Biochemist: Which surface of the target does this minibinder cover?

Structural biologist: A mostly helical face of a FliG C-terminal domain-containing protein from Leptospira. Nothing here has been assayed: the structures and all effects on binding are computed predictions.

Biochemist: The target sequence is: HCFVSAGGKVISNGKRAAELLGKLDPQDSQKLFSRIREKSQSFAENINKHFFRMEDLMDLSREALNKFMGEIHPIVTATAFKGTEPETKQVLLERLDPSLASSIRLEEDSMGPVSLAEIETAQNGLLEIFKESVESGRIKFRRKN

The binder starts as: SDDEERFFGELLDVMIDFLDERRGRNYDRRRVRRRFERRREQLEDLGLDDAADIFEDFIDIIV

Co-folded model of the target and the binder:
């Protein structure tokens, strides 16, 4: 049983919690999410349906990862990777087809200075497409925890 | 329960509003902490222990 707002929409606590976590800096967000997961794995899973991170791409199969990343312009991926943890970036590049990985590396090498705002815009754009692809069923995603 | 879901949803909205309002401003940490502790106690009184624990973690991390 859910509250219905004017206009008939249903707003879940998982979506609200994901919005909350998105307003925190990364360290506070990770701490709070970790404590939520300790108290209720099911609530943490509900939050994850609405809160996607670059590290979640490591949980895609190699085939799904390449299908998804092949639809993203390499300059966007290269920009997003500038704000991504080196270990995550390394894992993703190793799993991509060599031609795609080379295109992303080429864009990164030819790229000039990139602001934090540009990095955040690229990551958010990439992750919104990821979210849409998962929700539509175009790619299969299951977080491996 | 429906009451648990509604009450926790209201708390999430309060947390979101706090984050939006505190941006770039000083606030009385003790007064805000006491206000949030009263809300945590309400959760415990309703038997919503997991929600109360999560709210306590929010207070400790953010406030």
């Amino acid at each position: 049983h859910c509250f219905v707002s004017a206009g008939g929409k249903v707003i879940s606590n998982g979506k609200r919690a994901a919005e909350l976590l998105g307003k925190l800096d990364p360290q506070d967000s990770q701490k709070l999410f970790s404590r939520i997961r300790e108290k209720s794995q099911s609530f943490a899973e509900n939050i994850n349906k609405h809160f996607f991170r670059m590290e979640d791409l490591m949980d895609l199969s190699r085939e799904a990862l390449n299908k998804f990343m092949g639809e993203i312009h390499p300059i966007v991926t290269a920009t997003a990777f500038k704000g991504t943890e080196p270990e995550t970036k390394q894992v993703l590049l190793e799993r991509l087809d060599p031609s795609l990985a080379s295109s992303i590396r080429l864009e990164e090498d030819s790229m000039g200075p990139v602001s934090l705002a540009e990095i955040e815009t690229a990551q958010n754009g990439l992750l919104e497409i990821f979210k849409e692809s998962v929700e539509s069923g175009r790619i299969k995603f299951r977080r491996k925890n | 329960s429906d009451d648990e879901e509604r009450f926790f949803g209201e708390l999430l909205d309060v947390m979101i509003d706090f984050l939006d309002e505190r941006r770039g401003r000083n606030y009385d940490r003790r007064r805000v902490r006491r206000r949030f502790e009263r809300r945590r106690e309400q959760l415990e009184d309703l038997g919503l222990d997991d929600a109360a624990d999560i709210f306590e973690d929010f207070i400790d991390i953010i406030v």

Call the best design so far the template. Which way is binding predicted to move with binder Leu12 to Phe and Asp53 to Met?

Structural biologist: It stays about flat. Neither the starting design nor this variant, changed in helices 1 and 3, can be placed reliably on the target, so there are no contacts to compare. The start remains the template.

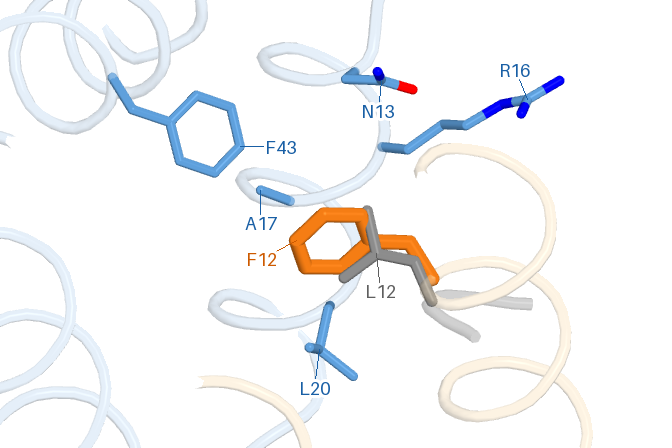
Leu12 to Phe, with the old side chain gray, the new one orange, and target Asn13, Arg16, Ala17, Leu20 and Phe43 blue. Dashes in these pictures mark polar contacts in a single prediction; the description keeps to bonds found in a majority of the models.

Biochemist: Is Asp57 to Gly enhancing, neutral or detrimental for predicted affinity?

Structural biologist: Strongly enhancing, and this becomes the template. The binder now settles into a credible position, with Gly57 in helix 3 just grazing target Leu32 and Arg35. Removing the side chain probably lets the helices approach closely.

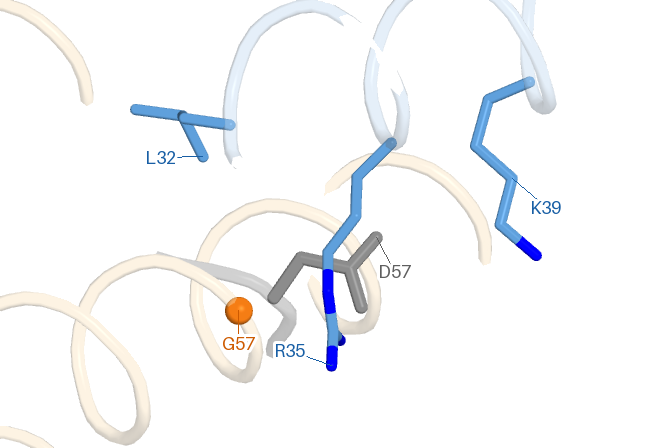
Asp57 to Gly, beside target Leu32, Arg35 and Lys39.

Biochemist: What would you expect Phe8 to Tyr, Met15 to Phe, Asp53 to Trp and Gly57 to Gln to do to binding?

Structural biologist: Probably weaken it greatly. In the template, binder Phe8 rests on target Phe43, binder Met15 meets target Leu20, and binder Asp53 forms a salt bridge with target Lys39. The variant has no reliable placement. Every replacement is larger, so crowding is plausible, but no single change can be blamed.

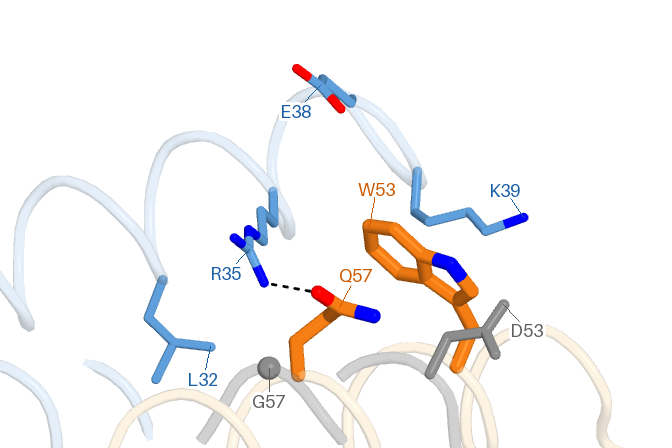
Asp53 to Trp and Gly57 to Gln, with target Leu32, Arg35, Glu38 and Lys39.

Biochemist: Which direction does modelled binding take with Ile61 to Val alone?

Structural biologist: Sharply downward. Ile61 in helix 3 lies against target Asp28 and Lys31, and with valine the docking becomes uncertain. Those contacts don't explain why one carbon matters so much in this template.

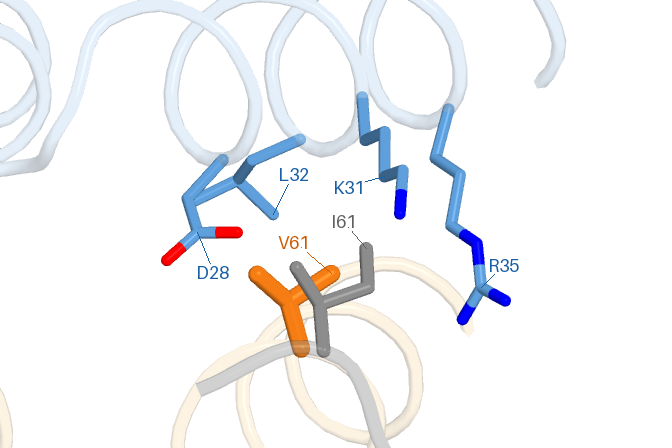
Ile61 to Val, with target Asp28, Lys31, Leu32 and Arg35.

Biochemist: How would you classify Asp50 to Glu with Phe58 to Met?

Structural biologist: Enhancing for predicted affinity, and both enter the template. Binder position 50 trades target Lys39 for Ser40. Where Phe58 touched target Leu32, Met58 reaches Leu20 as well, perhaps because a flexible chain fits between the leucines better than a ring.

Elsewhere, binder Ile54 moves from target Lys39 to Phe43, binder Asp60 gains a salt bridge with target Arg35, and binder Ile61 adds target Leu32. A close approach of like charges, binder Arg23 and target Lys23, also disappears. Either change could be responsible.

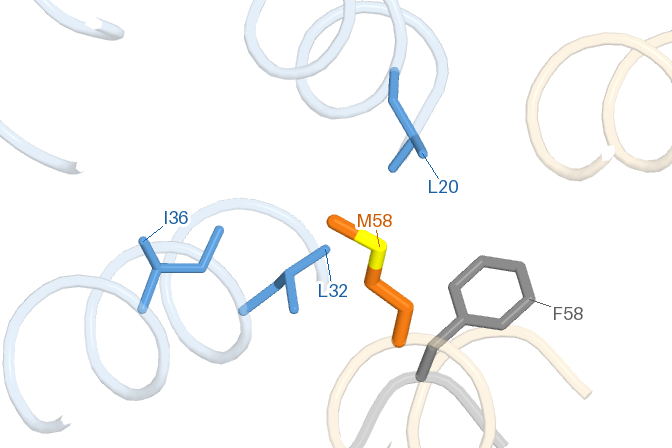
Phe58 to Met, with target Leu20, Leu32 and Ile36.

Biochemist: What do you expect of binding with Phe8 to Tyr, Leu19 to Met, Asp20 to Glu and Ile62 to Leu?

Structural biologist: Probably a large loss. Binder Leu19 and Ile62 both cover target Leu20 and Leu24, binder Asp20 pairs with target Lys23, and binder Phe8 meets target Phe43. The changes are conservative, yet no convincing complex forms, suggesting that exact shape matters somewhere among them.

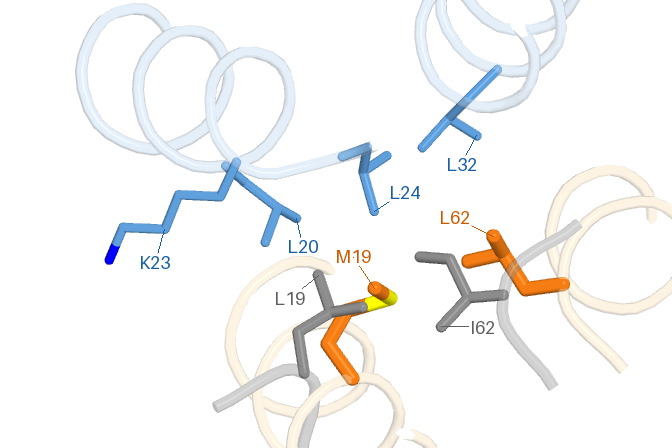
Leu19 to Met and Ile62 to Leu, with target Leu20, Lys23, Leu24 and Leu32.

Biochemist: Where does predicted binding go with Gly9 to Trp and Asp20 to Tyr?

Structural biologist: Far downward. Binder Gly9 makes a backbone hydrogen bond to target Arg16, an approach that may leave no room for tryptophan. Tyrosine also lacks the charge that pairs with target Lys23. Either could explain why the variant finds no dependable position.

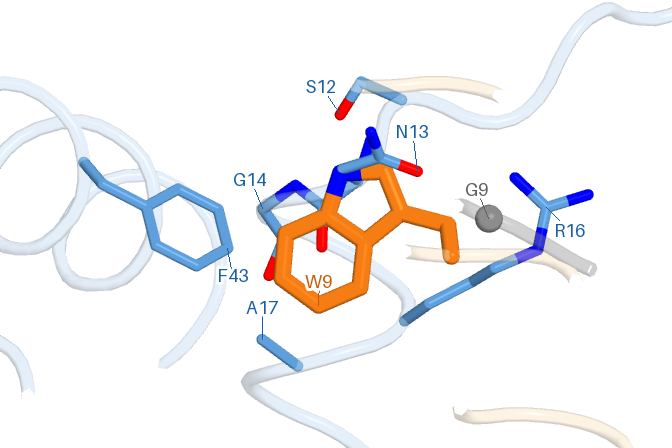
Gly9 to Trp, overlaid on the template's pose, with target residues including Asn13, Arg16, Ala17 and Phe43.

Biochemist: Classify Arg25 to Lys, Gln42 to Arg, Glu44 to Arg and Ile61 to Val.

Structural biologist: Detrimental to predicted affinity. The first three, in a loop and helix 2, have no lasting target contact before or after. Val61 keeps target Asp28, Lys31 and Leu32 and adds Arg35, while binder Met58 loses target Leu20. That lost nonpolar contact may contribute.

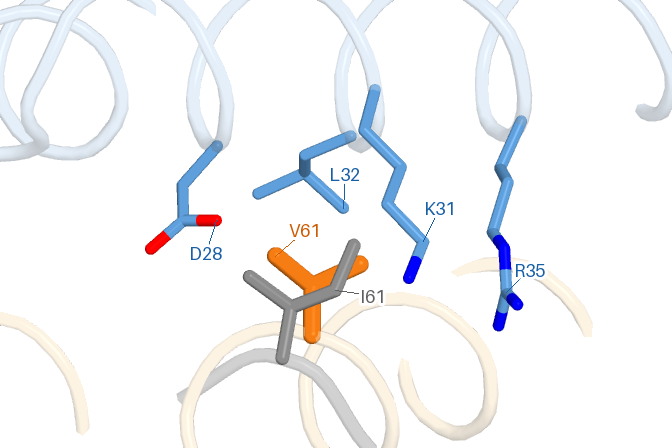
Ile61 to Val, beside target Asp28, Lys31, Leu32 and Arg35.

Biochemist: What would you expect Leu19 to Trp and Ile61 to Arg to do to binding?

Structural biologist: Probably weaken it severely. The variant cannot be docked with confidence. Tryptophan may be too bulky for leucine's place against target Leu20, Lys23 and Leu24, while arginine would put a positive charge where isoleucine meets target Lys31 and Leu32.

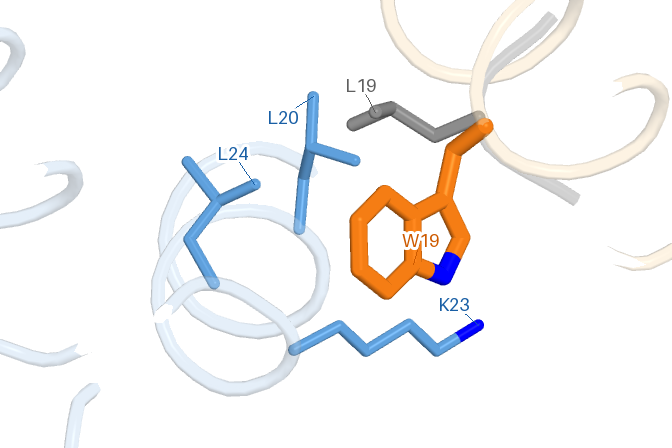
Leu19 to Trp, with target Leu20, Lys23 and Leu24.

Biochemist: Which way does predicted binding move with Val14 to His, Leu48 to Met, Asp53 to Ala and Ile61 to Val?

Structural biologist: Upward, and all four join the template. Binder positions 14, in helix 1, and 48, in a loop, make no persistent contact. Ala53 lies against target Lys39 as the aspartate did, and Val61 keeps target Asp28, Lys31 and Leu32. The contacts don't explain the gain, though valine's effect at 61 seems to depend on the surrounding sequence.

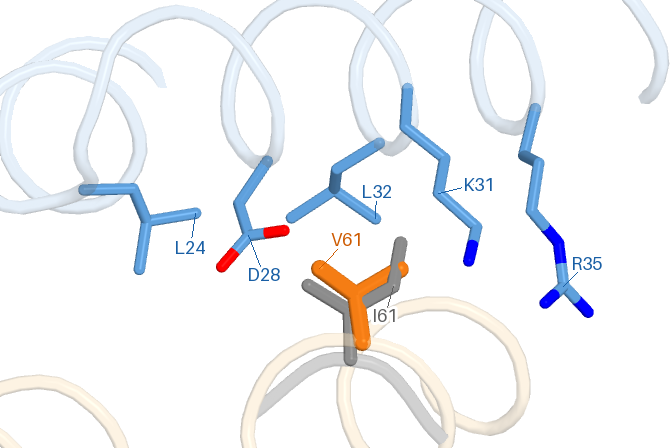
Ile61 to Val, with target Leu24, Asp28, Lys31, Leu32 and Arg35.

Biochemist: Is Asp3 to Ala enhancing, neutral or detrimental?

Structural biologist: Neutral for computed affinity, so the template stays. Neither side chain, near the start of helix 1, holds a contact with the target, which is probably why the charge matters little.

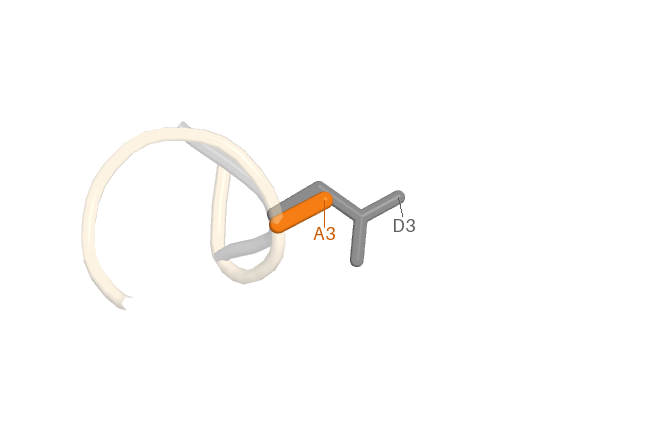
Asp3 to Ala, with no target residue near enough to draw.

Biochemist: What do you expect from Asp2 to Glu, Glu5 to Leu, Phe8 to Glu and Asp20 to Tyr?

Structural biologist: Much weaker predicted binding, with no trustworthy placement. Binder Asp2 has no lasting contact, but binder Glu5 makes a backbone hydrogen bond to target Asn13. Replacing the ring against target Phe43 with a charge could be costly, as could losing the salt bridge to target Lys23.

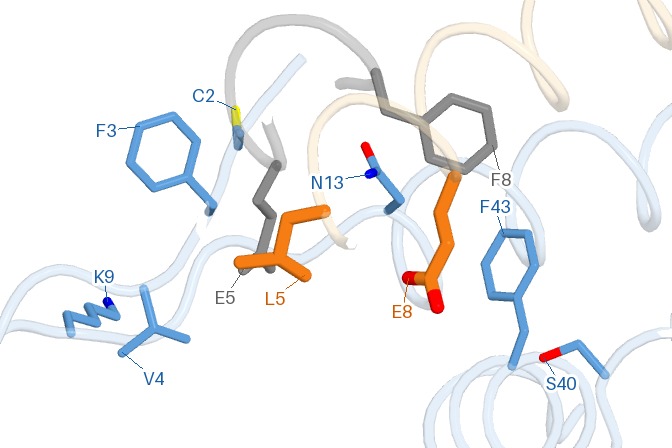
Glu5 to Leu and Phe8 to Glu, with target residues including Phe3, Asn13, Ser40 and Phe43.

Biochemist: Where does modelled binding go with Ile16 to Pro?

Structural biologist: Steeply downward. Binder Ile16 nestles among target Arg16, Glu19, Leu20 and Lys23; proline keeps none of them and probably distorts helix 1. The binder shifts, losing its backbone hydrogen bonds to target Asn13 and Arg16 and the contact between its Phe8 and target Phe43. New contacts, from binder Glu4 and Phe8 to target Asn13 and from binder Glu5 to target Arg16, don't compensate.

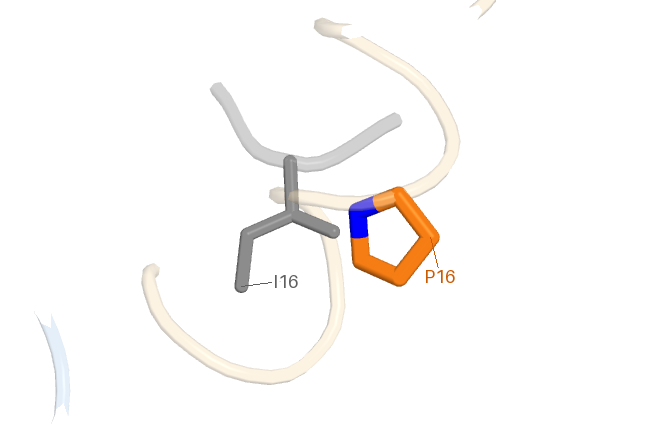
Ile16 to Pro, with the old binder overlaid on the new pose and no target residue near enough to draw.

Biochemist: Classify Arg6 to Glu, Ile16 to Val, Leu19 to Thr and Asp60 to Asn.

Structural biologist: Strongly detrimental to predicted affinity, and the complex becomes uncertain. Binder Arg6 has no persistent contact to lose. Valine and threonine shrink two side chains covering target Leu20, and asparagine cannot form the salt bridge with target Arg35, so several losses may add up.

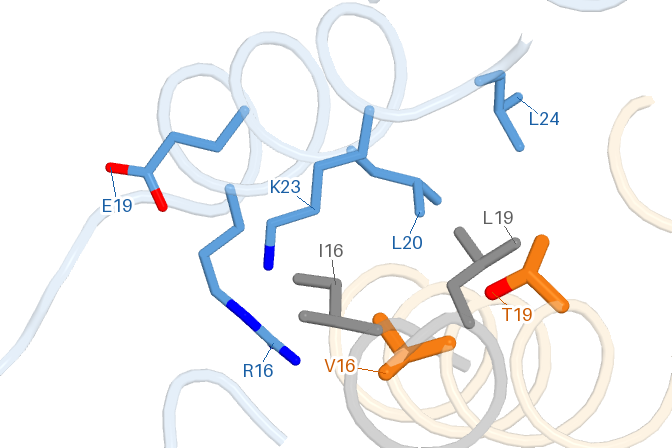
Ile16 to Val and Leu19 to Thr, with target Arg16, Glu19, Leu20, Lys23 and Leu24.

Biochemist: What would you expect Phe8 to Leu, Asp13 to Glu, Asp60 to Lys and Val61 to Thr to do to binding?

Structural biologist: Probably weaken it greatly, though the binder still docks. Its position 8 trades target Phe43 for Phe3, and its Lys60 only brushes target Arg35, without the salt bridge. Binder Gly9 also loses its hydrogen bond to target Arg16.

Binder Glu13 preserves the salt bridge with target Arg16, Thr61 drops target Lys31 but hydrogen-bonds to Arg35, and binder Leu12 gains target Ala17. The losses apparently outweigh these gains.

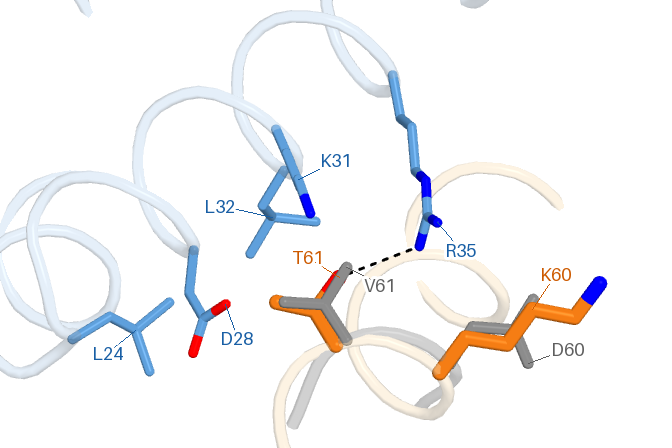
Val61 to Thr and Asp60 to Lys, with target Leu24, Asp28, Lys31, Leu32 and Arg35.

Biochemist: Which direction does predicted binding move with Leu19 to Val?

Structural biologist: Nowhere much, so the template keeps leucine. Valine touches the same target Leu20, Lys23 and Leu24, suggesting that a smaller branched, nonpolar side chain suffices here.

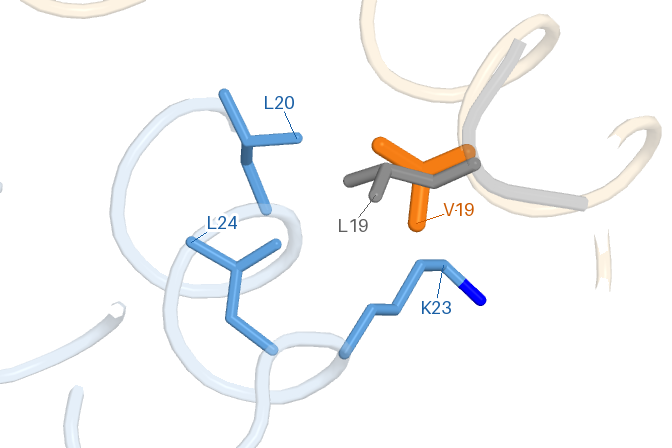
Leu19 to Val, with target Leu20, Lys23 and Leu24.

Biochemist: How would you classify Asp2 to Glu, Asn26 to Gly, Glu41 to Asp and Ala53 to Asp?

Structural biologist: Very detrimental to computed affinity, with no reliable docking. Of the four template residues, only Ala53 consistently touches the target, at Lys39. Earlier templates dock with aspartate there, so contacts alone don't explain this. Aspartate favors helices less than alanine or glutamate does, which might contribute.

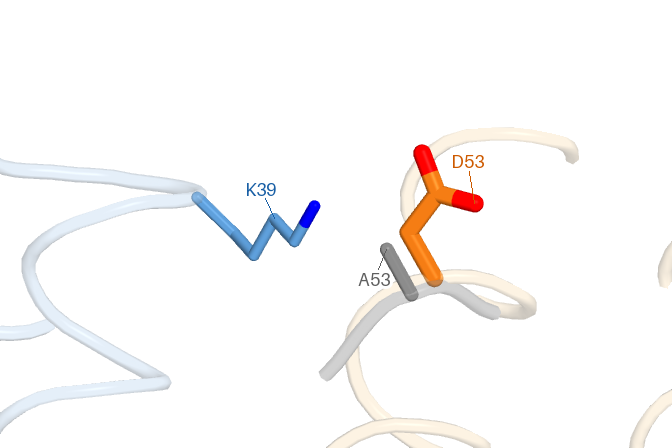
Ala53 to Asp, overlaid on the template's pose, beside target Lys39.

Biochemist: What do you expect of binding with Ile16 to Glu and Val61 to Thr?

Structural biologist: Probably a large loss. No convincing complex forms. Glutamate would bring a negative charge beside target Glu19 and nonpolar Leu20, while threonine adds a hydroxyl where valine meets target Leu32. Either may be unfavorable.

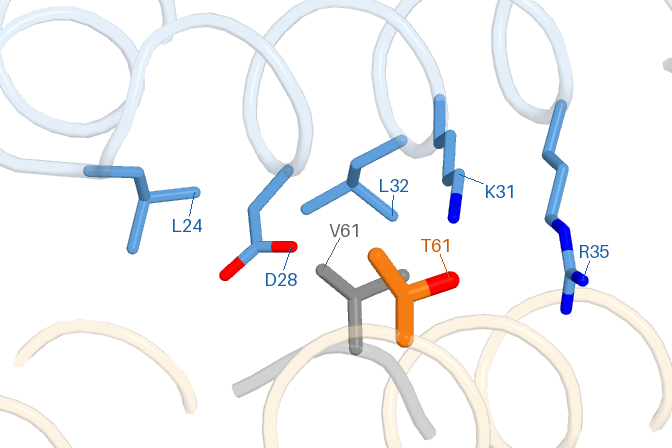
Val61 to Thr, with target Leu24, Asp28, Lys31, Leu32 and Arg35.

Biochemist: Which design is best overall?

Structural biologist: The template carrying Val14 to His, Leu48 to Met, Asp50 to Glu, Asp53 to Ala, Asp57 to Gly, Phe58 to Met and Ile61 to Val. Its predicted binding is far better than the start's, with moderate confidence in the interface.

Its sequence is: SDDEERFFGELLDHMIDFLDERRGRNYDRRRVRRRFERRREQLEDLGMDEAAAIFEGMIDVIV

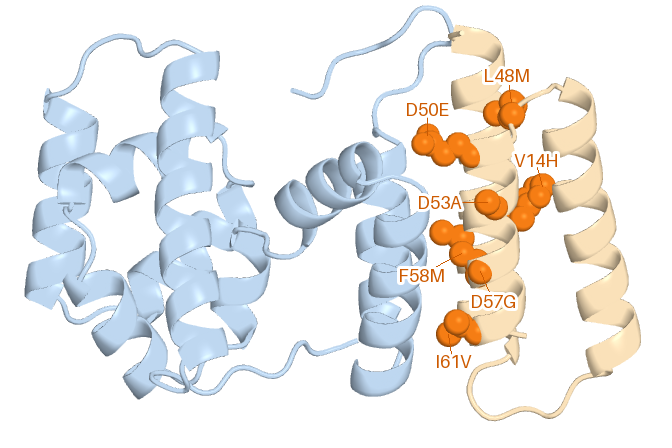
The final complex, with the target pale blue, the binder pale orange, and side chains that differ from the start as orange spheres.

Biochemist: So what does this target want from a binder?

Structural biologist: The predictions favor a nonpolar face built from helices 1 and 3. Binder Met15, Ile16, Leu19, Met58 and Ile62 surround target Leu20, binder Met58 and Val61 cover target Leu32, and binder Phe8 and Ile54 meet target Phe43. Glycine at binder position 57 gives the only gain traced to a single change. Leucine or valine serves at 19, while the choice between isoleucine and valine at 61 seems to depend on context.

Around that face they favor acids: binder Asp13, Asp20 and Asp60 pair with target Arg16, Lys23 and Arg35 respectively, and binder Glu50 hydrogen-bonds to target Ser40.

They argue against proline at binder position 16. More tentatively, since these changes come in groups, they disfavor bulk at 9, 19 and 57, charged or polar residues at 8, 16, 19 and 61, and giving up the acids at 20 and 60.